# Side-chain changes in an antibody Fv designed against CutA

The target is the bacterial divalent-cation tolerance protein CutA, and the binder is an antibody Fv.

Target sequence: MLVCLVTAPHPEDAHRIARALVEERLAACVNVVPGVRSVYRWQGAVEEAGEVLLVVKTTRDRFPALRDRIAALHPYQVPEVVSLPVEDALAAYRVWVEESVAEAEPPREA

Starting Fv sequences: VH: QVQLVQSGAEVKKPGASVKVSCKASGYTDTSSGVHWVRQAPGQGLEWMGYINTKNGETKYNEKFRGKATMTSDTSASTAYMELSSLRSDDTAVYYCARAQYRQGGLAYWGQGTTVTVSS VL: DIVMTQSPSTLSASVGDRVTITCKASQDIDEYLAWYQQKPGKAPKLLISDASILQSGVPSRFSGSGSGTEFTLTISSLQPDDFATYFCQQYYSYPWTFGQGTKLEIK

Numbering is sequential along each chain and follows no antibody scheme. The site spans helices, strands and loops. The heavy chain covers an aromatic patch of CutA (Tyr40, Trp42, Tyr76), the acidic Glu51 and Glu80, and the backbone from Ala71 to Val78. The light chain covers CutA His10 to Glu12, Arg37 and Glu48 to Val52.

All structures and binding outcomes here are computed, not measured. Each round modifies the working design, the best so far, beginning with the starting Fv.

## 1. Heavy-chain Q103N

Heavy-chain Q103N ranks level with the working design and is not kept. In CDR-H3, Gln103 hydrogen-bonds to CutA Tyr40 and the Glu48 backbone, whereas the shorter asparagine holds no lasting contact. Heavy-chain Tyr101 gains packing and a backbone hydrogen bond with Tyr40, which may compensate.

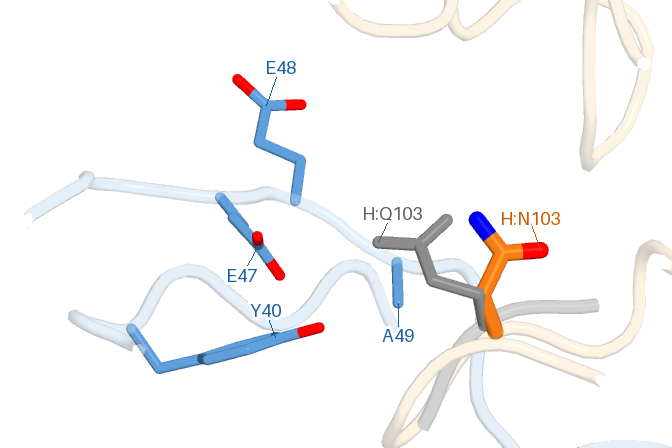
Heavy-chain Q103N, old side chain in gray and new in orange, with CutA Tyr40, Glu47, Glu48 and Ala49 in blue. These views use one predicted model apiece and draw its polar contacts as dashes; some don't hold up in repeat predictions, and the text doesn't count them.

## 2. Heavy-chain R102L/light-chain E31W

With heavy-chain R102L/light-chain E31W, computed binding goes down sharply, and the pair is dropped. Arg102 in CDR-H3 lies against CutA Tyr40 and Tyr76 and forms salt bridges with Glu51 and Glu80; Glu31 in CDR-L1 pairs with CutA Arg37. The variant cannot be placed reliably. Losing the arginine's charge pairing is a plausible cause, although neither change is tested alone.

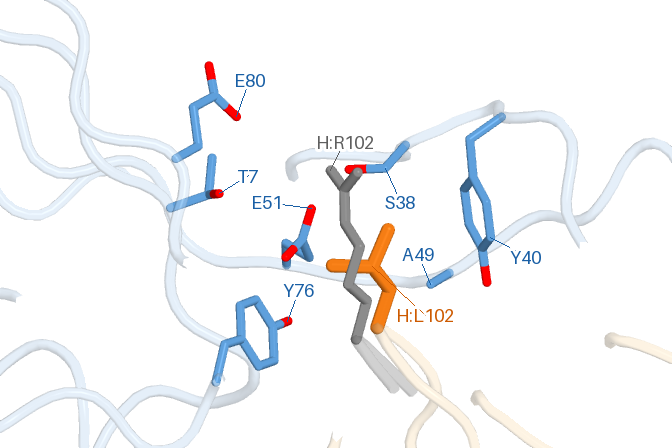
Heavy-chain R102L with CutA Tyr40, Glu51, Tyr76 and Glu80.

## 3. Heavy-chain Q103H/light-chain S93Y

Heavy-chain Q103H/light-chain S93Y leaves computed binding about the same. His103 trades the glutamine's hydrogen bonds for packing against CutA Ala49. In CDR-L3, Tyr93 rests on CutA Glu12, which serine only grazes, and neighboring Tyr92 gains a backbone hydrogen bond to that residue. The exchange brings no net benefit and is not retained.

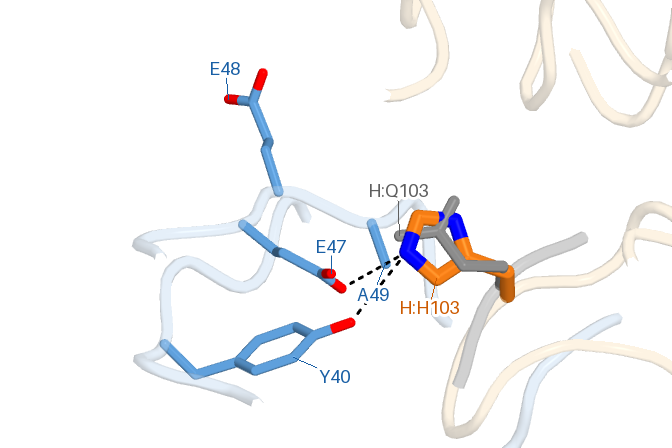
Heavy-chain Q103H with CutA Tyr40, Glu48 and Ala49.

## 4. Light-chain Y32M

Light-chain Y32M scores on a par with the working design, which stands. Tyr32 in CDR-L1 contacts CutA His10, Pro11 and Val52 and hydrogen-bonds to the Gly35 and Glu51 backbones. Methionine keeps only the His10 and Pro11 packing. New hydrogen bonds elsewhere, including light-chain Ser93 to CutA Glu12, may offset the loss.

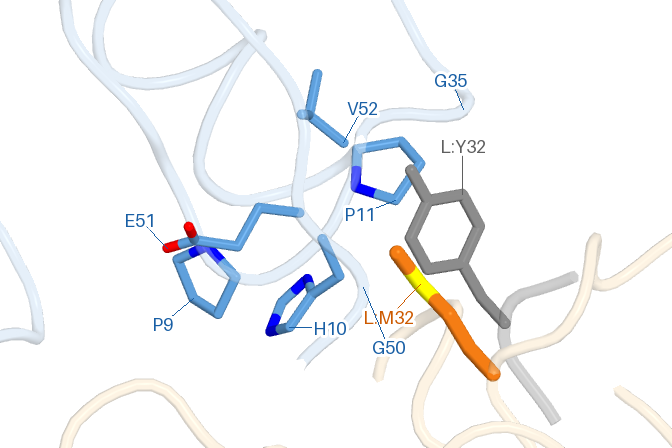
Light-chain Y32M with CutA His10, Pro11, Gly35, Glu51 and Val52.

## 5. Heavy-chain D29E/light-chain E31A

Heavy-chain D29E/light-chain E31A makes no clear difference to the ranking and is set aside. Asp29 in CDR-H1 sits against CutA Trp42, while glutamate merely brushes Gln77. Light-chain Ala31 gives up the salt bridge to CutA Arg37, suggesting that this bridge is dispensable.

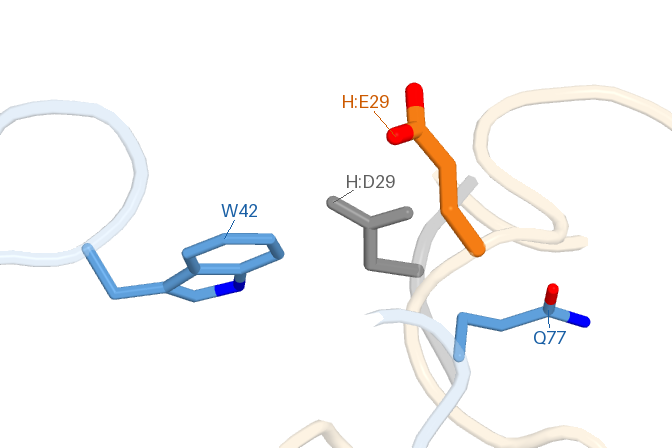
Heavy-chain D29E with CutA Trp42 and Gln77.

## 6. Light-chain Y32E/S52G

Light-chain Y32E/S52G ranks lower and is discarded. The model gives no dependable arrangement for this complex. Glutamate replaces a ring packed against CutA Pro11 and Val52 with a negative charge near Glu51, which may be unfavorable. Ser52 in CDR-L2 only skims CutA Arg37, but glycine could loosen that loop.

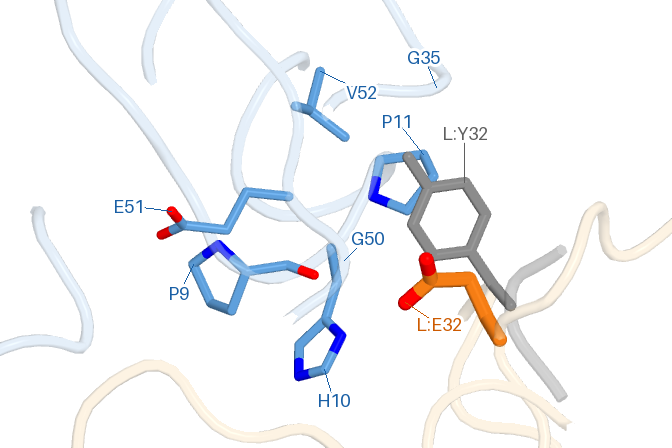
Light-chain Y32E with CutA His10, Pro11, Glu51 and Val52.

## 7. Heavy-chain T28S

Computed binding holds steady with heavy-chain T28S, which is not kept. Thr28 in CDR-H1 has no persistent partner, and serine scarcely reaches CutA Gln77. Elsewhere, heavy-chain Tyr27 gains packing with CutA Gln43 and heavy-chain Glu57 loses its salt bridge to Arg16, with no evident net effect.

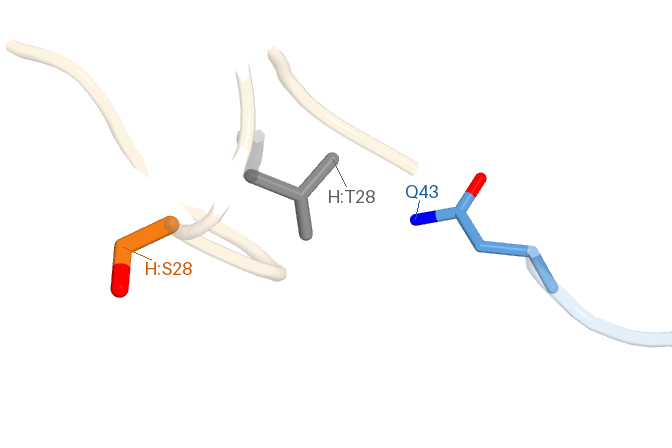
Heavy-chain T28S with CutA Gln43.

## 8. Light-chain E31Y/Y32Q

Light-chain E31Y/Y32Q is about as likely to bind, by the model, as the working design, and is not adopted. Tyr31 exchanges the salt bridge to CutA Arg37 for packing against Gly35 and Gly50, while Gln32 retains only the Pro11 contact. The ring gained at one position may balance the ring lost at the next.

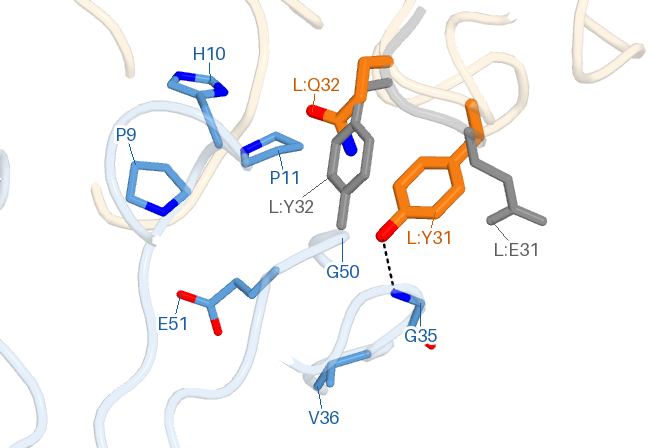
Light-chain E31Y/Y32Q with CutA His10, Pro11, Gly35 and Gly50.

## 9. Heavy-chain T28L/light-chain S93N

Heavy-chain T28L/light-chain S93N ranks alongside the working design and does not replace it. Leu28, like threonine, finds no stable contact, and Asn93, like serine, only grazes CutA Glu12. Both side chains appear peripheral.

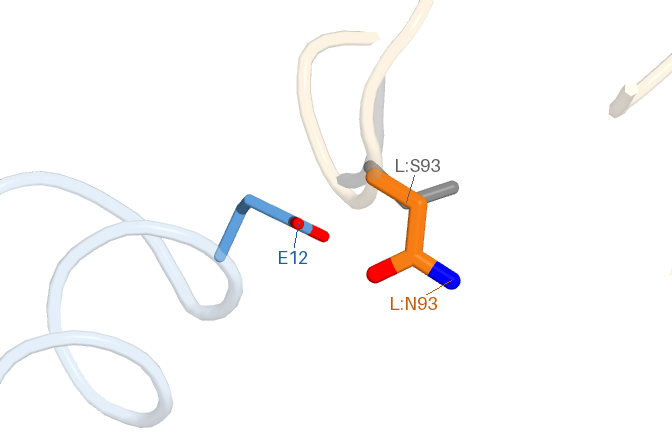
Light-chain S93N with CutA Glu12.

## 10. Light-chain Y32F/D50I

Light-chain Y32F/D50I ranks higher and becomes the working design. Phe32 loses the tyrosine's hydrogen bonds but still lies against CutA His10, Pro11 and Val52. Ile50 in CDR-L2 likewise loses a hydrogen bond to the CutA Gly50 backbone while preserving the packing there. Nonpolar groups may suit this surface because they cost less to remove from water, though the changes cannot be credited separately.

Elsewhere, backbone hydrogen bonds form from heavy-chain Tyr101 to CutA Tyr40 and from light-chain Tyr92 to Glu12. Heavy-chain Glu57 and Gln100 lose their links to CutA Arg16 and Glu47.

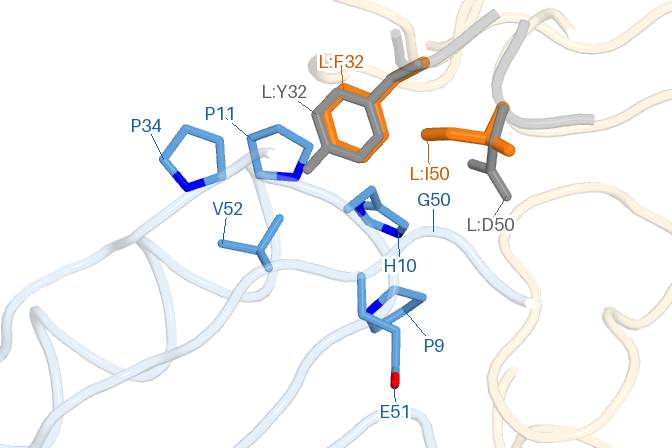
Light-chain Y32F/D50I with CutA His10, Pro11, Gly50 and Val52.

## 11. Heavy-chain D29S/light-chain S52D

Heavy-chain D29S/light-chain S52D scores about the same as the new working design and is left out. Heavy-chain residue 29 now has only marginal contact with CutA Trp42, with either side chain. Light-chain Asp52 turns a glancing contact with CutA Arg37 into a salt bridge, and heavy-chain Glu57 regains its bridge to Arg16. These charge pairs may only just repay the loss of hydration.

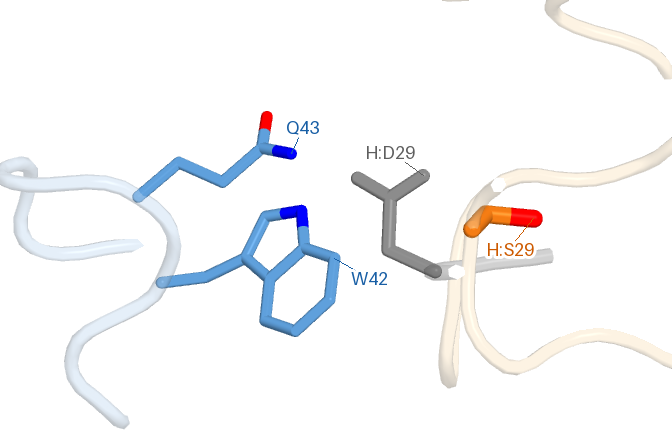
Heavy-chain D29S with CutA Trp42 and Gln43.

## 12. Heavy-chain Y101F

Heavy-chain Y101F scores below the working design and is not kept. Tyr101 in CDR-H3 nestles against CutA Trp42, Tyr76 and Val78 and hydrogen-bonds to the Val78 backbone. Phenylalanine contacts Tyr40 and Trp42 but loses Tyr76 and Val78, and light-chain Tyr92 loses its bond to CutA Glu12. In this setting, the hydroxyl seems to hold the ring toward Val78.

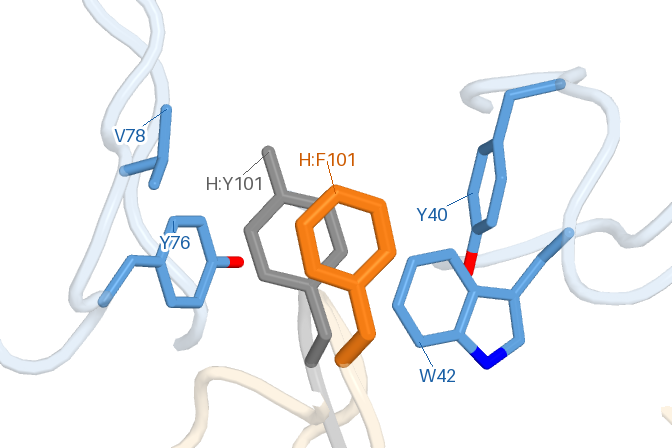
Heavy-chain Y101F with CutA Tyr40, Trp42, Tyr76 and Val78.

## 13. Heavy-chain G33Y

With heavy-chain G33Y, computed binding goes up, and the change is carried forward. Gly33 in CDR-H1 hardly reaches CutA Pro75. Tyrosine lies against His74 and Pro75 and hydrogen-bonds to Arg16 and the Leu73 backbone, while heavy-chain Ser31 gains a bond to the Pro75 backbone. The ring probably fills vacant space, with polar partners in reach of its hydroxyl.

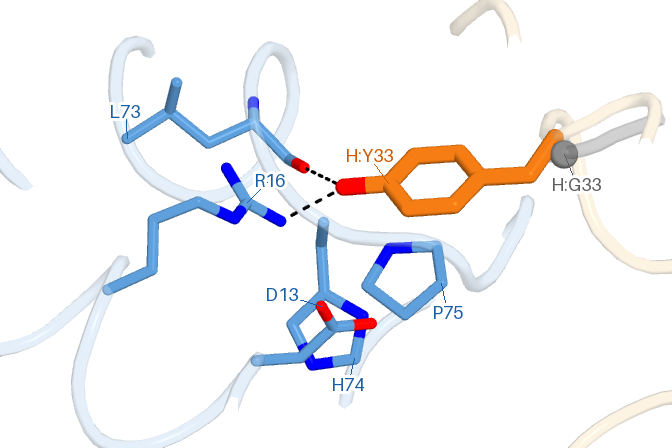
Heavy-chain G33Y with CutA Arg16, Leu73, His74 and Pro75.

## 14. Heavy-chain D29Q/K54P

Heavy-chain D29Q/K54P is less likely to bind, by the model, and is dropped. Lys54 in CDR-H2 hydrogen-bonds to the CutA Ala71 and Tyr76 backbones and leans on Gln77; proline, which has no donor, keeps none of this. Gln29 loses the packing that Asp29 again makes with CutA Trp42. Since earlier changes at position 29 are tolerated, the proline is the likelier cause.

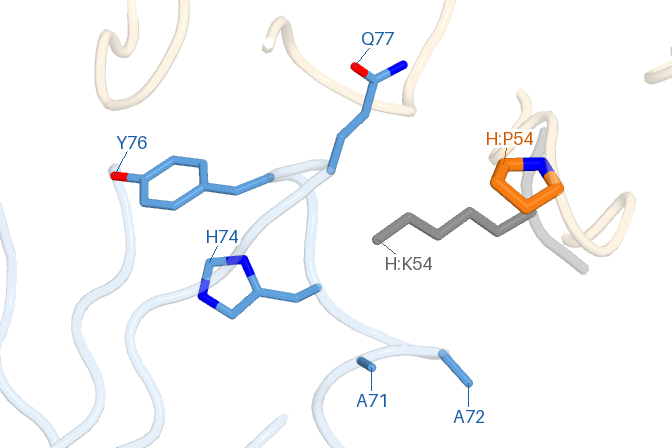
Heavy-chain K54P with CutA Ala71, Tyr76 and Gln77.

## 15. Heavy-chain Y27T/G104V

Heavy-chain Y27T/G104V ranks far lower and is discarded. Thr27 in CDR-H1 loses the tyrosine's contact with CutA Gln43. In CDR-H3, Val104 presses against CutA Pro9 and His10, where glycine only skims Pro9. Meanwhile, heavy-chain Tyr33 loses its hold on CutA Leu73 and His74, and heavy-chain Asn52 on Ala72. The branched side chain may displace the heavy chain, although Y27T could also contribute.

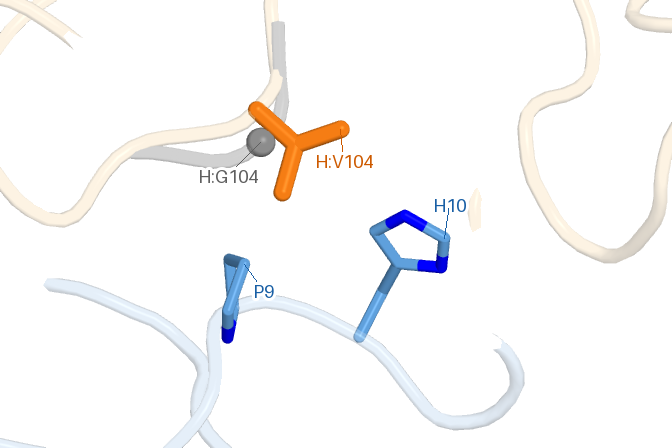
Heavy-chain G104V with CutA Pro9 and His10.

## 16. Heavy-chain Y101H/Q103K

For heavy-chain Y101H/Q103K, computed binding goes down, so the working design stands. The smaller His101 keeps only the contact with CutA Trp42. Lys103 swaps the hydrogen bonds to CutA Tyr40 and Glu48 for a salt bridge with Glu47. Neither that bridge nor a new backbone bond from heavy-chain Thr30 to CutA Gln77 appears to cover the losses.

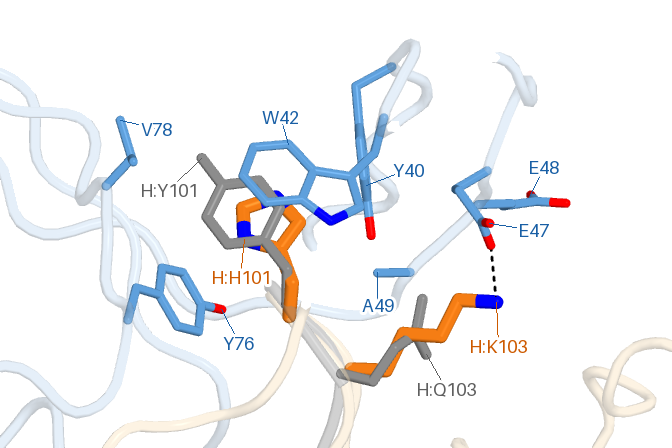
Heavy-chain Y101H/Q103K with CutA Tyr40, Trp42, Glu47, Tyr76 and Val78.

## 17. Light-chain D30L

Light-chain D30L leaves the ranking essentially unchanged and is not retained. Leucine in CDR-L1 settles against CutA Pro34, which aspartate only brushes. The nonpolar pairing is chemically reasonable but perhaps too small to matter.

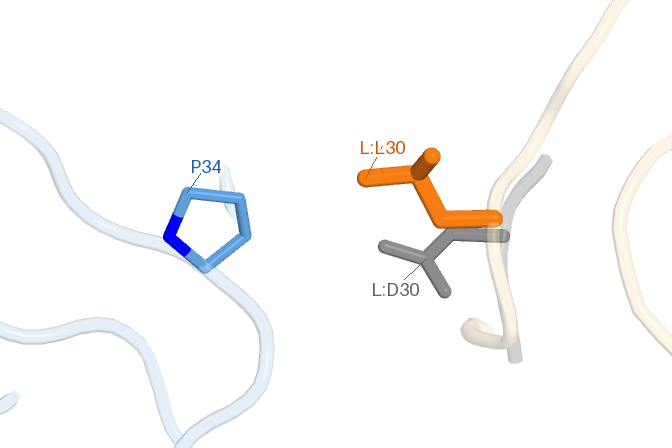
Light-chain D30L with CutA Pro34.

## 18. Heavy-chain S31R/Y101F

Heavy-chain S31R/Y101F scores above the working design and replaces it. Arg31 in CDR-H1 trades the serine's hydrogen bond to the CutA Pro75 backbone for packing against Pro9 and Tyr76. Phe101 rests on CutA Tyr40 and Trp42, giving up Tyr76, Val78 and its backbone bond to Tyr40. Heavy-chain Thr30, Arg102 and Gln103 gain contacts with CutA Gln77, Thr7 and Ala49, respectively, while light-chain Phe32 and Tyr94 lose packing with His10.

Y101F alone ranks lower in round 12, so Arg31 may compensate by covering Tyr76. However, S31R is never tested alone, and heavy-chain Tyr33 is now also present.

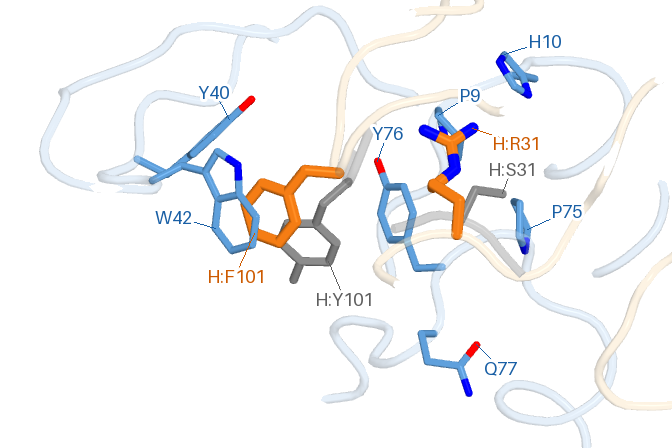
Heavy-chain S31R/Y101F with CutA Pro9, Tyr40, Trp42, Pro75 and Tyr76.

## The final design and what CutA favors

The best design overall carries heavy-chain S31R/G33Y/Y101F and light-chain Y32F/D50I. It ranks far higher than the starting Fv, and its interface is predicted with confidence.

Final sequences: VH: QVQLVQSGAEVKKPGASVKVSCKASGYTDTRSYVHWVRQAPGQGLEWMGYINTKNGETKYNEKFRGKATMTSDTSASTAYMELSSLRSDDTAVYYCARAQFRQGGLAYWGQGTTVTVSS VL: DIVMTQSPSTLSASVGDRVTITCKASQDIDEFLAWYQQKPGKAPKLLISIASILQSGVPSRFSGSGSGTEFTLTISSLQPDDFATYFCQQYYSYPWTFGQGTKLEIK

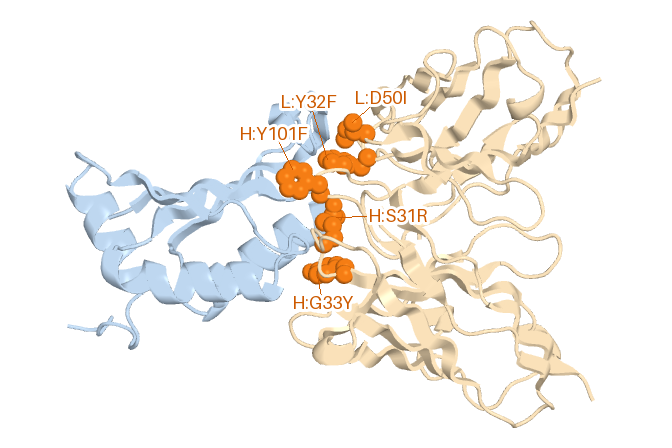
The whole final complex, with CutA in pale blue, the Fv in pale orange and side chains that differ from the start as orange spheres.

On the heavy chain, the predictions favor tyrosine at 33 against CutA His74 and Pro75, the only gain traced to a single change. They also favor keeping Arg102 beside CutA Glu51 and Glu80, and a hydrogen-bond donor such as Lys54 facing the target backbone from Ala71 to Tyr76. Heavy-chain position 101 suits a six-membered aromatic ring against CutA Trp42: tyrosine, or phenylalanine when accompanied by Arg31 and Tyr33.

On the light chain, the predictions favor nonpolar Phe32 and Ile50 together over CutA Pro11, Val52 and Gly50. The unchanged light-chain aromatics Tyr91, Tyr92, Tyr94 and Trp96 cover CutA His10 to Asp13.

The lower-ranking pairs argue against leucine at heavy-chain 102, proline at 54, histidine at 101, added bulk at 104 combined with loss of Tyr27, and an acid at light-chain 32. Heavy-chain positions 28, 29 and 103 and light-chain positions 30 and 93 tolerate some variation, but extra peripheral packing or another salt bridge to CutA Arg37 brings no clear predicted gain.